The target is a DUF5615 domain-containing protein.

Target sequence: MSAPSSQPVELALDEMFSPKIAEVLRERGHTVVAVVERLDLRAMTDDDLYTWATAERHWLLTENAKDFRPIMLRALQSDSATAGLLFTSSRTFLRSRHNPAPLIEAVHAWLLKGPPAPPLTEDWLFRATD

Starting nanobody (numbered sequentially along the chain): QVQLQESGGGLVQTGGSLRLSCKASGRTSNIRQMAWSRQAPGKQREFVASIFLDDGATYYSGSVKGRFTVSRDNAKETVYLQMNDLKPEDSAVYYCAALEASEDGGDKTYTDYWGRGTQVTVSS

Predicted complex (target, then binder):
Amino acid sequence: MSAPSSQPVELALDEMFSPKIAEVLRERGHTVVAVVERLDLRAMTDDDLYTWATAERHWLLTENAKDFRPIMLRALQSDSATAGLLFTSSRTFLRSRHNPAPLIEAVHAWLLKGPPAPPLTEDWLFRATD
Amino acid sequence: QVQLQESGGGLVQTGGSLRLSCKASGRTSNIRQMAWSRQAPGKQREFVASIFLDDGATYYSGSVKGRFTVSRDNAKETVYLQMNDLKPEDSAVYYCAALEASEDGGDKTYTDYWGRGTQVTVSS
Repeated sequence: MSAPSSQPVELALDEMFSPKIAEVLRERGHTVVAVVERLDLRAMTDDDLYTWATAERHWLLTENAKDFRPIMLRALQSDSATAGLLFTSSRTFLRSRHNPAPLIEAVHAWLLKGPPAPPLTEDWLFRATD
Repeated sequence: QVQLQESGGGLVQTGGSLRLSCKASGRTSNIRQMAWSRQAPGKQREFVASIFLDDGATYYSGSVKGRFTVSRDNAKETVYLQMNDLKPEDSAVYYCAALEASEDGGDKTYTDYWGRGTQVTVSS
């Protein structure tokens, strides 16, 4: 199933991710921001960050499904606009803050494919080789 | 290191205005963004406003948008927060923050610095 073909997806990286990931992905032509690069985003609660991502039409990459999925579900239930959630875990990408290369390649591959088609609003990040 | 000093806090009546200042000192050449946050008693610290020092781009929380304006004077290494139409819920300690982006061997490190805060009290 192909991505929405002509619209580049924009991605925000939650606080647990190294800004190096965003830097490399921007060098490869993607629109990516890391929360740690911006004081306004670093200061936000999860609710405020989700609202920001929705308004800025970004998908949000996070390891924190427990906190973000309920926020997204409340937005869906109220027929409000939503941001997409891209989930991963530290078990999938060990020590990614110190060795971000595997995560960079996975996110790059995901951005090239694009997000799942509506009405799907979440996806899981896997290692790029599979 | 970077040191931040807020000033301009005080007591003001509902509907009034106040202007806060934050002066950065020390090794300030790599500061890319400055911001204001606030904390009321018994509440979590919350973001108020920020400004990028290179291009002047600004961001505001929803609770203050349209009433507060953040601005900068790069020559004085100072940012300001103009607060208009103040409400009792704006009462808080206001903190200045700065984000330093430093580079060592191609790797960027982002470090935040915080001031000691200045009290703003809005009487009803």

None of these nanobodies was made or assayed, so every structure and binding effect described is a prediction.

## Mutant 1: position 33

Glycine in place of Gln33, in the nanobody's CDR1, was predicted to diminish binding. The glutamine had rested against the target's Leu39 and hydrogen-bonded to its backbone and to Asp40. Glycine has no side chain for either job, which may be why no reliable complex emerged. The starting design remained the baseline.

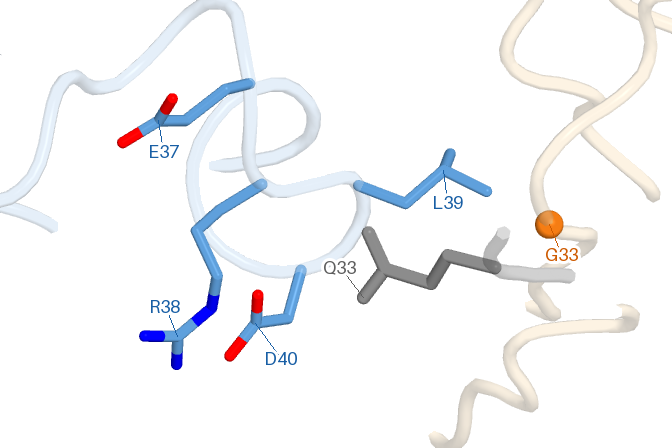
Glycine in place of Gln33 near target Glu37, Arg38, Leu39 and Asp40, with the old side chain gray, the new residue orange and the target blue. Each close-up shows one of several predicted models, with close polar atoms joined by dashes; only those that persist from model to model count as bonds in the text.

## Mutant 2: position 112

With glutamate in place of Asp112 in CDR3, the nanobody ranked far better. Both acids formed a salt bridge with the target's Arg42, but glutamate also lay against Arg42 and Leu39. Its extra methylene probably allowed charge pairing and close packing together.

Elsewhere, Gln33 gained a hydrogen bond to the target's Glu37 backbone, Phe47 met Leu39, and Lys108 met Pro19. The nanobody's Ala97 lost its packing against Leu39, as did Leu99 against Arg38. This became the baseline.

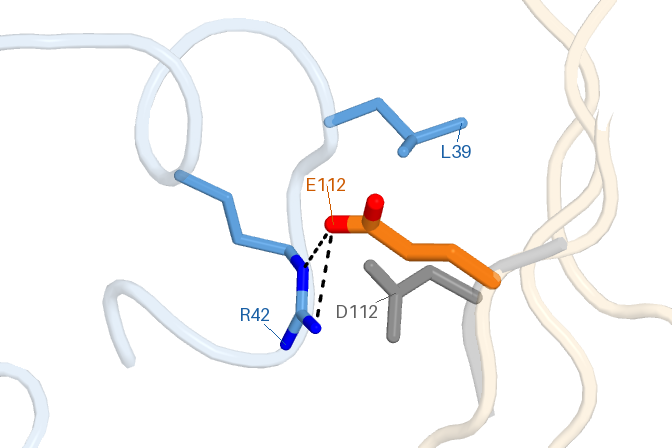
Glutamate in place of Asp112, with target Leu39 and Arg42.

## Mutant 3: position 59

Valine in place of Tyr59 in CDR2 ranked worse and was dropped. Tyrosine had spanned the target's Arg38 and Asp40, whereas valine reached only Asp40, suggesting that it was too short. The nanobody's Ala97 and Leu99 recovered their earlier contacts, while Gln33 lost its bond to target Glu37 and Phe47 left Leu39.

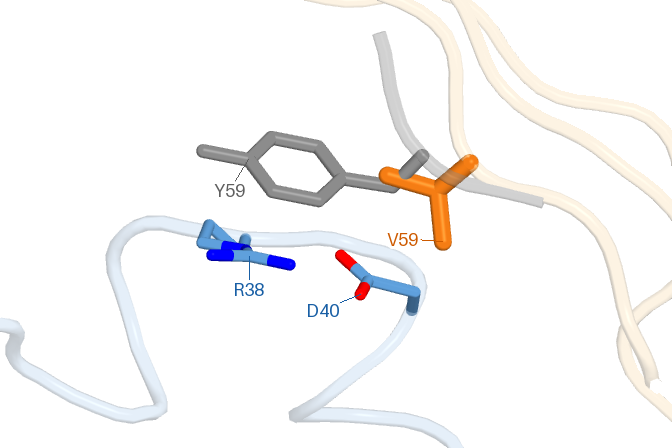
Valine in place of Tyr59, with target Arg38 and Asp40.

## Mutant 4: positions 35, 59, 109 and 112

This mutant combined tryptophan in place of Ala35 (CDR1), phenylalanine in place of Tyr59 (CDR2), and glutamate and aspartate in place of Thr109 and Glu112 (CDR3). It was predicted to diminish binding greatly, and no dependable binding mode was found.

Ala35 had sat against the target's Leu39, where tryptophan may not fit, and aspartate undid the earlier gain at 112. Phenylalanine removed a hydroxyl near target Arg38 and Asp40, while Thr109 had made no lasting contact. No single substitution could be blamed, and the baseline stood.

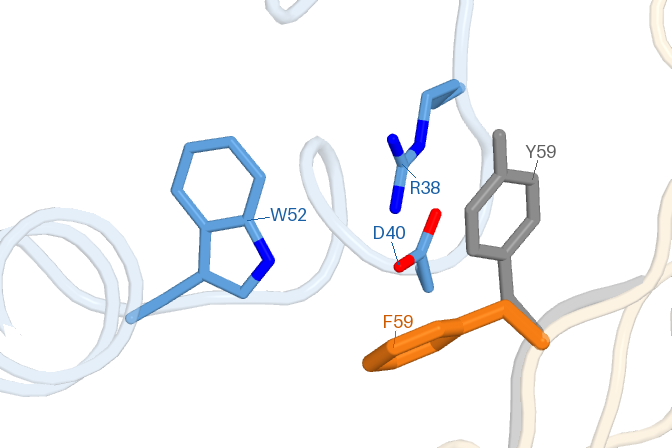
Phenylalanine in place of Tyr59, overlaid on the baseline pose, with target Arg38, Asp40 and Trp52.

## Mutant 5: position 56

Alanine in place of Gly56 in CDR2 left predicted binding about the same. Neither residue engaged the target, so the added methyl had nothing to grip. A hydrogen bond appeared between the nanobody's Asp107 and the target's Ser18 without evident benefit, and glycine was kept.

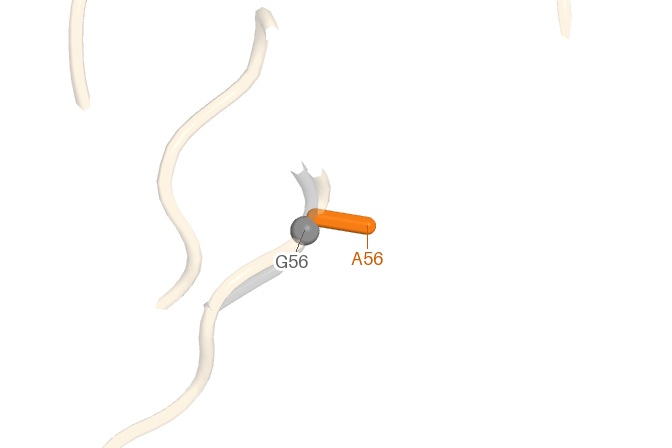
Alanine in place of Gly56, with no target residue close enough to draw.

## Mutant 6: positions 59, 103, 107 and 112

Histidine in place of Tyr59 in CDR2 came with three CDR3 substitutions: isoleucine in place of Glu103, methionine in place of Asp107 and glutamine in place of Glu112. The mutant ranked far worse and was discarded.

Histidine preserved the tyrosine's contacts and hydrogen-bonded to the target's Arg38, but the other substitutions each removed a negative charge. Met107 only grazed target Arg97, formerly a salt-bridge partner, and Gln112 offered Arg42 a hydrogen bond instead of an ion pair. Ile103 lost a faint contact with Lys20. The missing salt bridges were a plausible cause, though Gln33 also lost its bond to target Glu37 and Lys108 left Pro19.

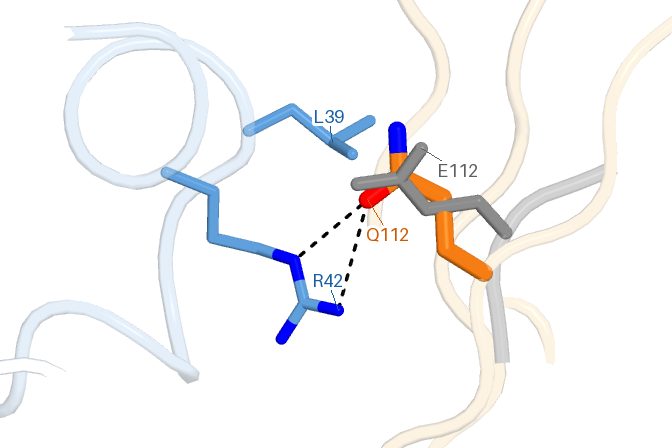
Glutamine in place of Glu112, with target Leu39 and Arg42.

## Mutant 7: position 103

Putting aspartate in place of Glu103 in CDR3 made no real difference to the ranking. Glutamate had only brushed the target's Lys20, and the shorter acid made no persistent contact, so there was apparently little to lose. The baseline kept glutamate.

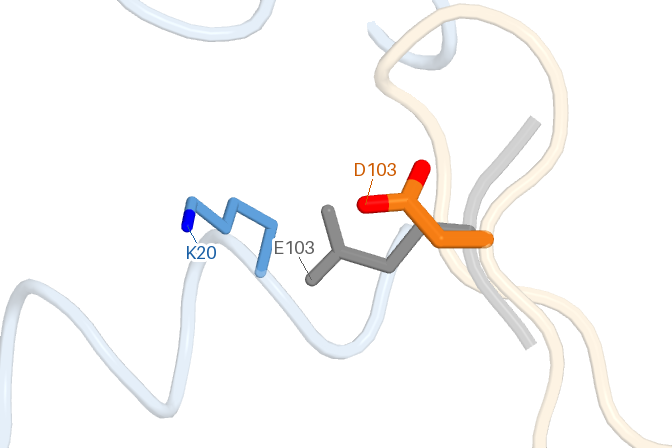
Aspartate in place of Glu103, with target Lys20.

## Mutant 8: positions 33, 59, 107 and 110

The substitutions were isoleucine in place of Gln33 (CDR1), glutamine in place of Tyr59 (CDR2), and tyrosine and lysine in place of Asp107 and Tyr110 (CDR3). Together they were predicted to diminish binding sharply.

No credible complex was obtained. The mutant gave up Gln33's bonds to the target backbone, Asp107's salt bridge to Arg97, the ring of Tyr59 against Arg38 and Asp40, and the ring of Tyr110 against Pro19, Val36 and Glu37. These losses could not be weighed separately, and nothing was carried forward.

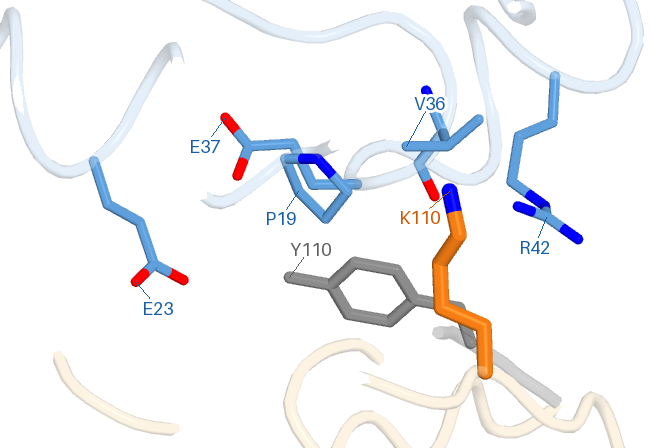
Lysine in place of Tyr110, overlaid on the baseline pose, with target Pro19, Glu23, Val36, Glu37 and Arg42.

## Mutant 9: position 110

Asparagine in place of Tyr110 in CDR3 ranked far worse. The tyrosine had covered the target's Pro19, Val36 and Glu37, and without it the nanobody could not be placed with confidence. A broad ring suits the nonpolar surfaces of proline and valine, which a small polar amide probably could not bury. Tyrosine stayed.

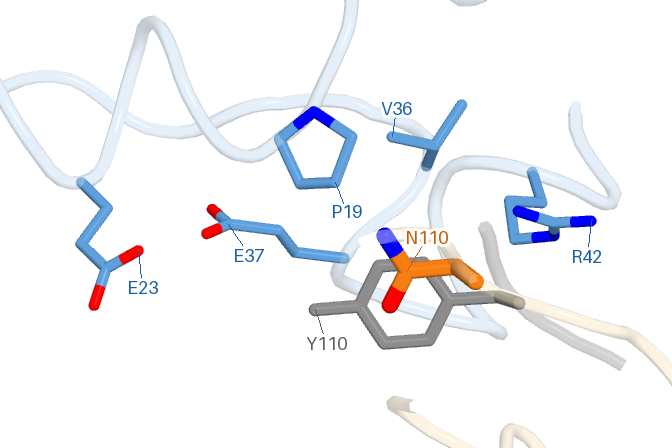
Asparagine in place of Tyr110, with target Pro19, Glu23, Val36, Glu37 and Arg42.

## Mutant 10: positions 59, 107, 110 and 112

Leucine in place of Tyr59 in CDR2 was combined with alanine in place of Asp107, leucine in place of Tyr110 and threonine in place of Glu112 in CDR3. Predicted binding was greatly diminished, so the baseline was unchanged.

The acids that paired with the target's Arg97 and Arg42 were gone, along with both interface tyrosines, and no trustworthy pose resulted. Leucine kept position 110 hydrophobic, but amid so many changes this did not show whether it could replace the ring.

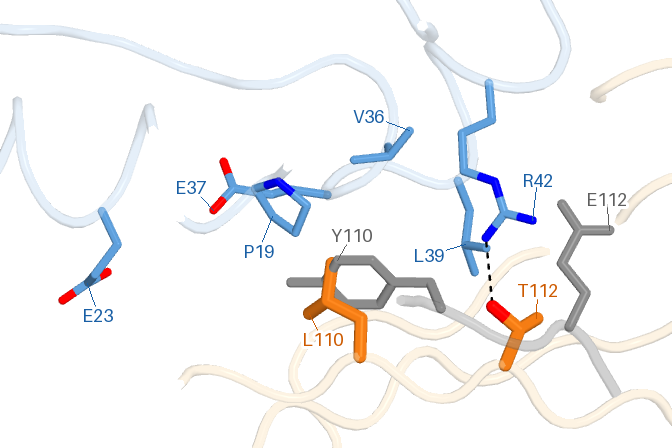
Leucine in place of Tyr110 and threonine in place of Glu112, with target Pro19, Val36, Glu37, Leu39 and Arg42.

## Mutant 11: position 59

Lysine in place of Tyr59 in CDR2 ranked about level with the baseline. It kept contact with the target's Asp40 but brought a positive charge close to Arg38, and Leu99 regained its contact with that arginine.

Gln33 and Phe47 lost the same contacts as in the valine mutant, so those losses alone did not explain valine's poorer result. A long side chain may matter more here than a ring. Tyrosine was retained.

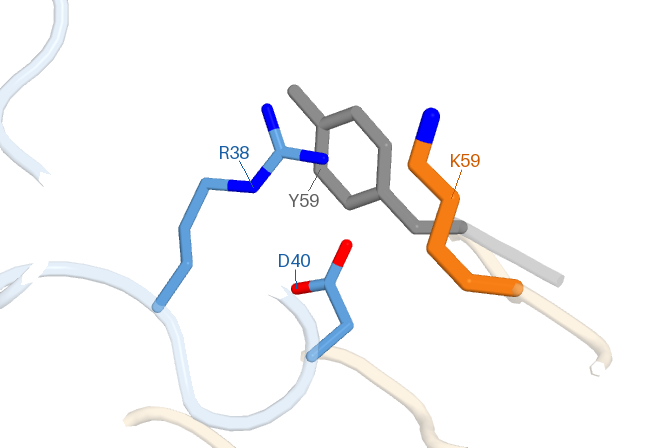
Lysine in place of Tyr59, with target Arg38 and Asp40.

## Mutant 12: position 52

Leucine in place of Phe52 in CDR2 was predicted to boost binding. Phenylalanine had pressed against the target's Arg38, which leucine hardly reached. However, the nanobody's Tyr59 gained a hydrogen bond to Arg38, and Asp107 gained one to Ser18.

The smaller residue may have given the arginine room to settle. The Ser18 bond was a less likely explanation, having appeared without benefit in mutant 5. Leu52 joined the baseline.

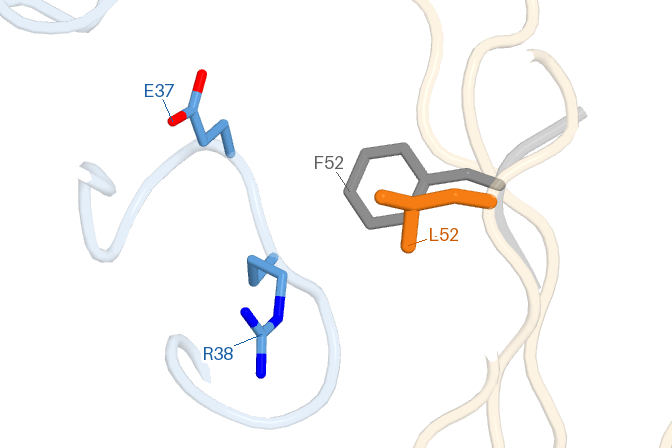
Leucine in place of Phe52, with target Glu37 and Arg38.

## Mutant 13: positions 50, 52, 59 and 98

CDR2 received lysine in place of Ser50, aspartate in place of Leu52 and glutamine in place of Tyr59, while CDR3 received glutamine in place of Ala98. This combination ranked far worse and was set aside.

Unlike the serine, Lys50 formed a salt bridge with the target's Asp40, but it also sat near the like-charged Arg38. Asp52 found no steady partner, Gln59 only skimmed Arg38 and Asp40, and position 98 remained marginal to Leu39. Gln33 lost its packing against Arg38 and Leu39, and Phe47 left Leu39. The new ion pair apparently could not offset this looser fit.

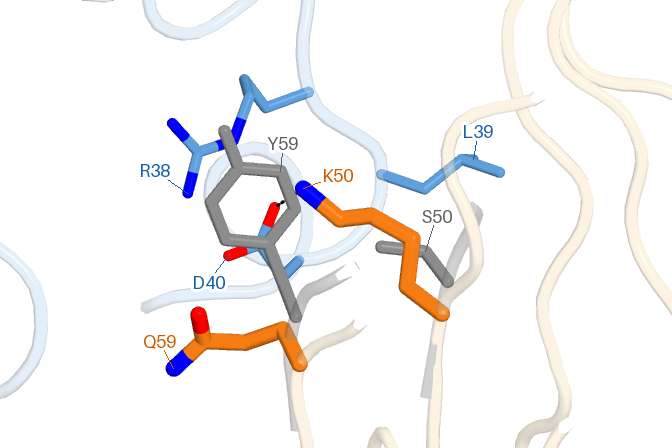
Glutamine in place of Tyr59 and lysine in place of Ser50, with target Arg38, Leu39 and Asp40.

## Mutant 14: position 97

Tyrosine in place of the nanobody's Ala97 in CDR3 was predicted to diminish binding. It made fuller contact with the target's Leu39 than alanine had, but the salt bridge from Asp107 to the target's Arg97 disappeared. The added bulk may have shifted the loop, so that a local gain cost a more distant interaction. Alanine stayed.

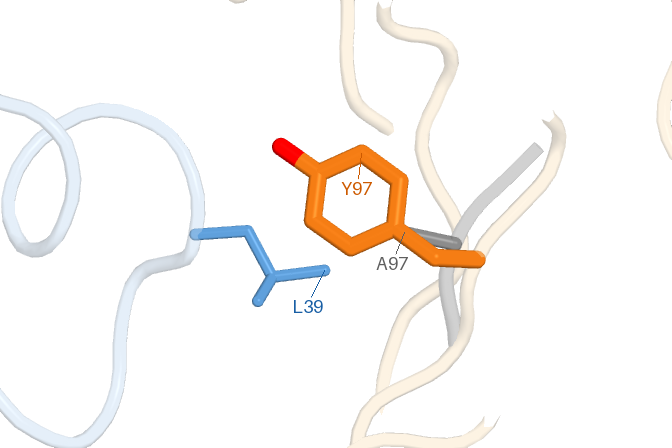
Tyrosine in place of Ala97, with target Leu39.

## Mutant 15: position 55

With threonine in place of Asp55 in CDR2, the ranking was essentially unchanged. Neither side chain held a contact with the target. Tyr59 lost its hydrogen bond to target Arg38 at no evident cost, which cast doubt on that bond as the source of mutant 12's gain. The baseline was left as it was.

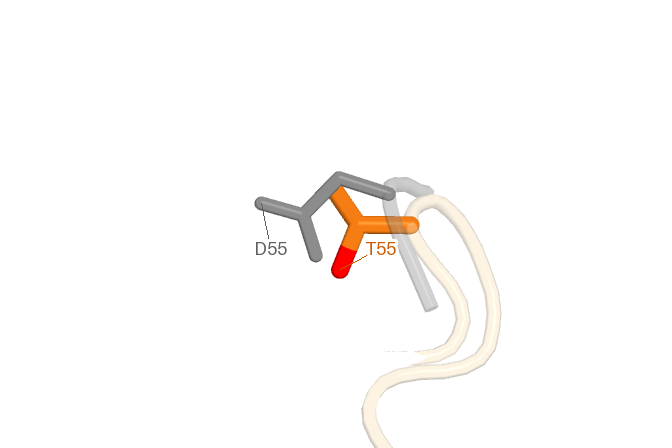
Threonine in place of Asp55, with no target residue close enough to draw.

## Mutant 16: position 33

Leucine in place of Gln33 in CDR1 ranked far worse and was not kept. Glutamine had lain against the target's Arg38 and Leu39 while hydrogen-bonding to the backbone of Glu37 and Leu39. Leucine offers similar bulk without the amide, and it yielded no convincing complex. Together with the glycine result, this suggested that the position needs hydrogen bonding as well as volume.

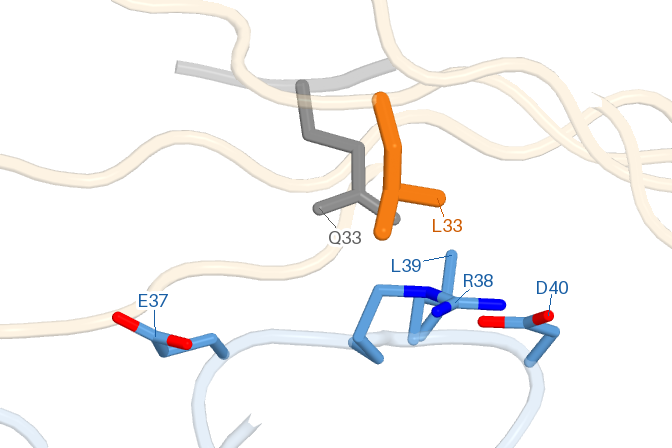
Leucine in place of Gln33, with target Glu37, Arg38, Leu39 and Asp40.

## Mutant 17: positions 32, 55, 99 and 106

This mutant carried lysine in place of Arg32 (CDR1), threonine in place of Asp55 (CDR2), and aspartate and arginine in place of Leu99 and Gly106 (CDR3). The set was predicted to boost binding and became the baseline.

Leu99 had touched the target's Glu37, Leu39 and Arg42. Aspartate kept Leu39 and formed a salt bridge with Arg42, joining Glu112 at that charge. This was a plausible source of the gain, though it was never tested alone. Positions 32 and 55 stayed clear of the target, and Arg106, like the glycine, scarcely met Lys20.

Phe47 gained contact with target Ala43, Tyr110 with Arg42, and Lys108 shifted its packing from Glu23 to Lys20. Tyr59 lost its hydrogen bond to Arg38, and Glu112 its close packing against Arg42.

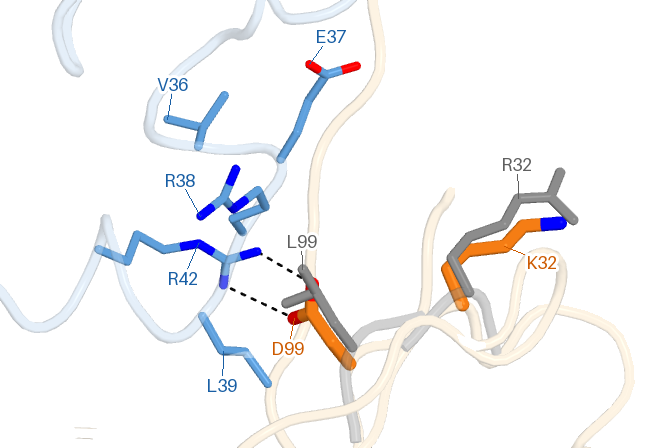
Aspartate in place of Leu99 and lysine in place of Arg32, with target Val36, Glu37, Arg38, Leu39 and Arg42.

## Mutant 18: position 112

Aspartate in place of Glu112 in CDR3 ranked far worse. Glutamate had touched the target's Leu39 and paired with Arg42, whereas aspartate now held neither. A new contact between Arg106 and the target's His98 did not compensate. The charge was unchanged, so reach was the likely difference, as in mutant 2. Glutamate stayed.

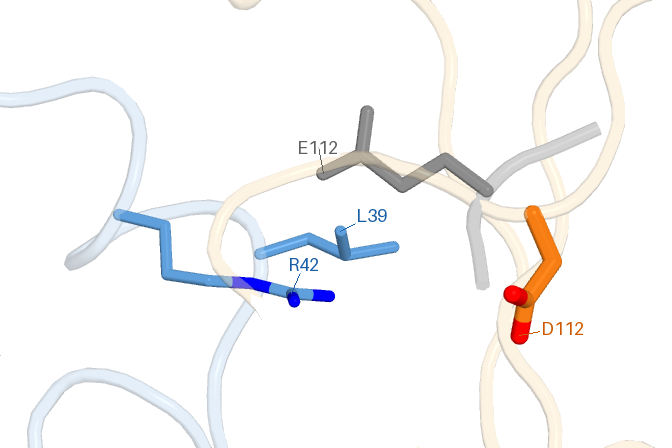
Aspartate in place of Glu112, with target Leu39 and Arg42.

## What the target wants

The best design was mutant 17, which ranked far better than the start and had a confidently predicted interface. It carried the substitutions Lys32, Leu52, Thr55, Asp99, Arg106 and Glu112.

Final sequence: QVQLQESGGGLVQTGGSLRLSCKASGRTSNIKQMAWSRQAPGKQREFVASILLDTGATYYSGSVKGRFTVSRDNAKETVYLQMNDLKPEDSAVYYCAADEASEDGRDKTYTEYWGRGTQVTVSS

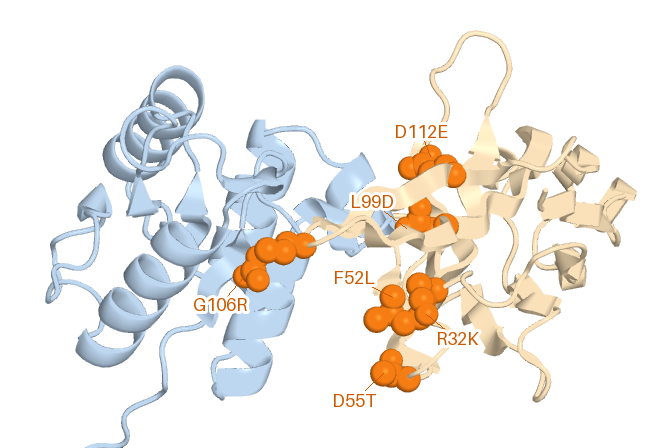
The final complex, with the target pale blue, the nanobody pale orange and the side chains that differ from the start as orange spheres.

The predictions favored a binder that surrounds the target's Leu39 and supplies acids to Arg42. The nanobody's Gln33, Ala35, framework Phe47, Asp99 and Glu112 all met that leucine. The best-supported preferences were glutamine at 33 for backbone hydrogen bonds, tyrosine at 110 to cover target Pro19 and Val36, and glutamate at 112 for its reach.

Position 59 appeared to suit a long side chain, and 52 did better with leucine than phenylalanine. Aspartates at 99 and 107, paired with target Arg42 and Arg97, looked useful but were never changed alone. In the final model, Glu103 and Lys108 also formed salt bridges with target Lys20 and Glu23, respectively, while the substitutions tried singly at 55, 56 and 103 were neutral.

The predictions argued against removing the amide at 33, shrinking 59, 110 or 112, adding bulk at the nanobody's position 97, and stripping several acids from CDR3 at once.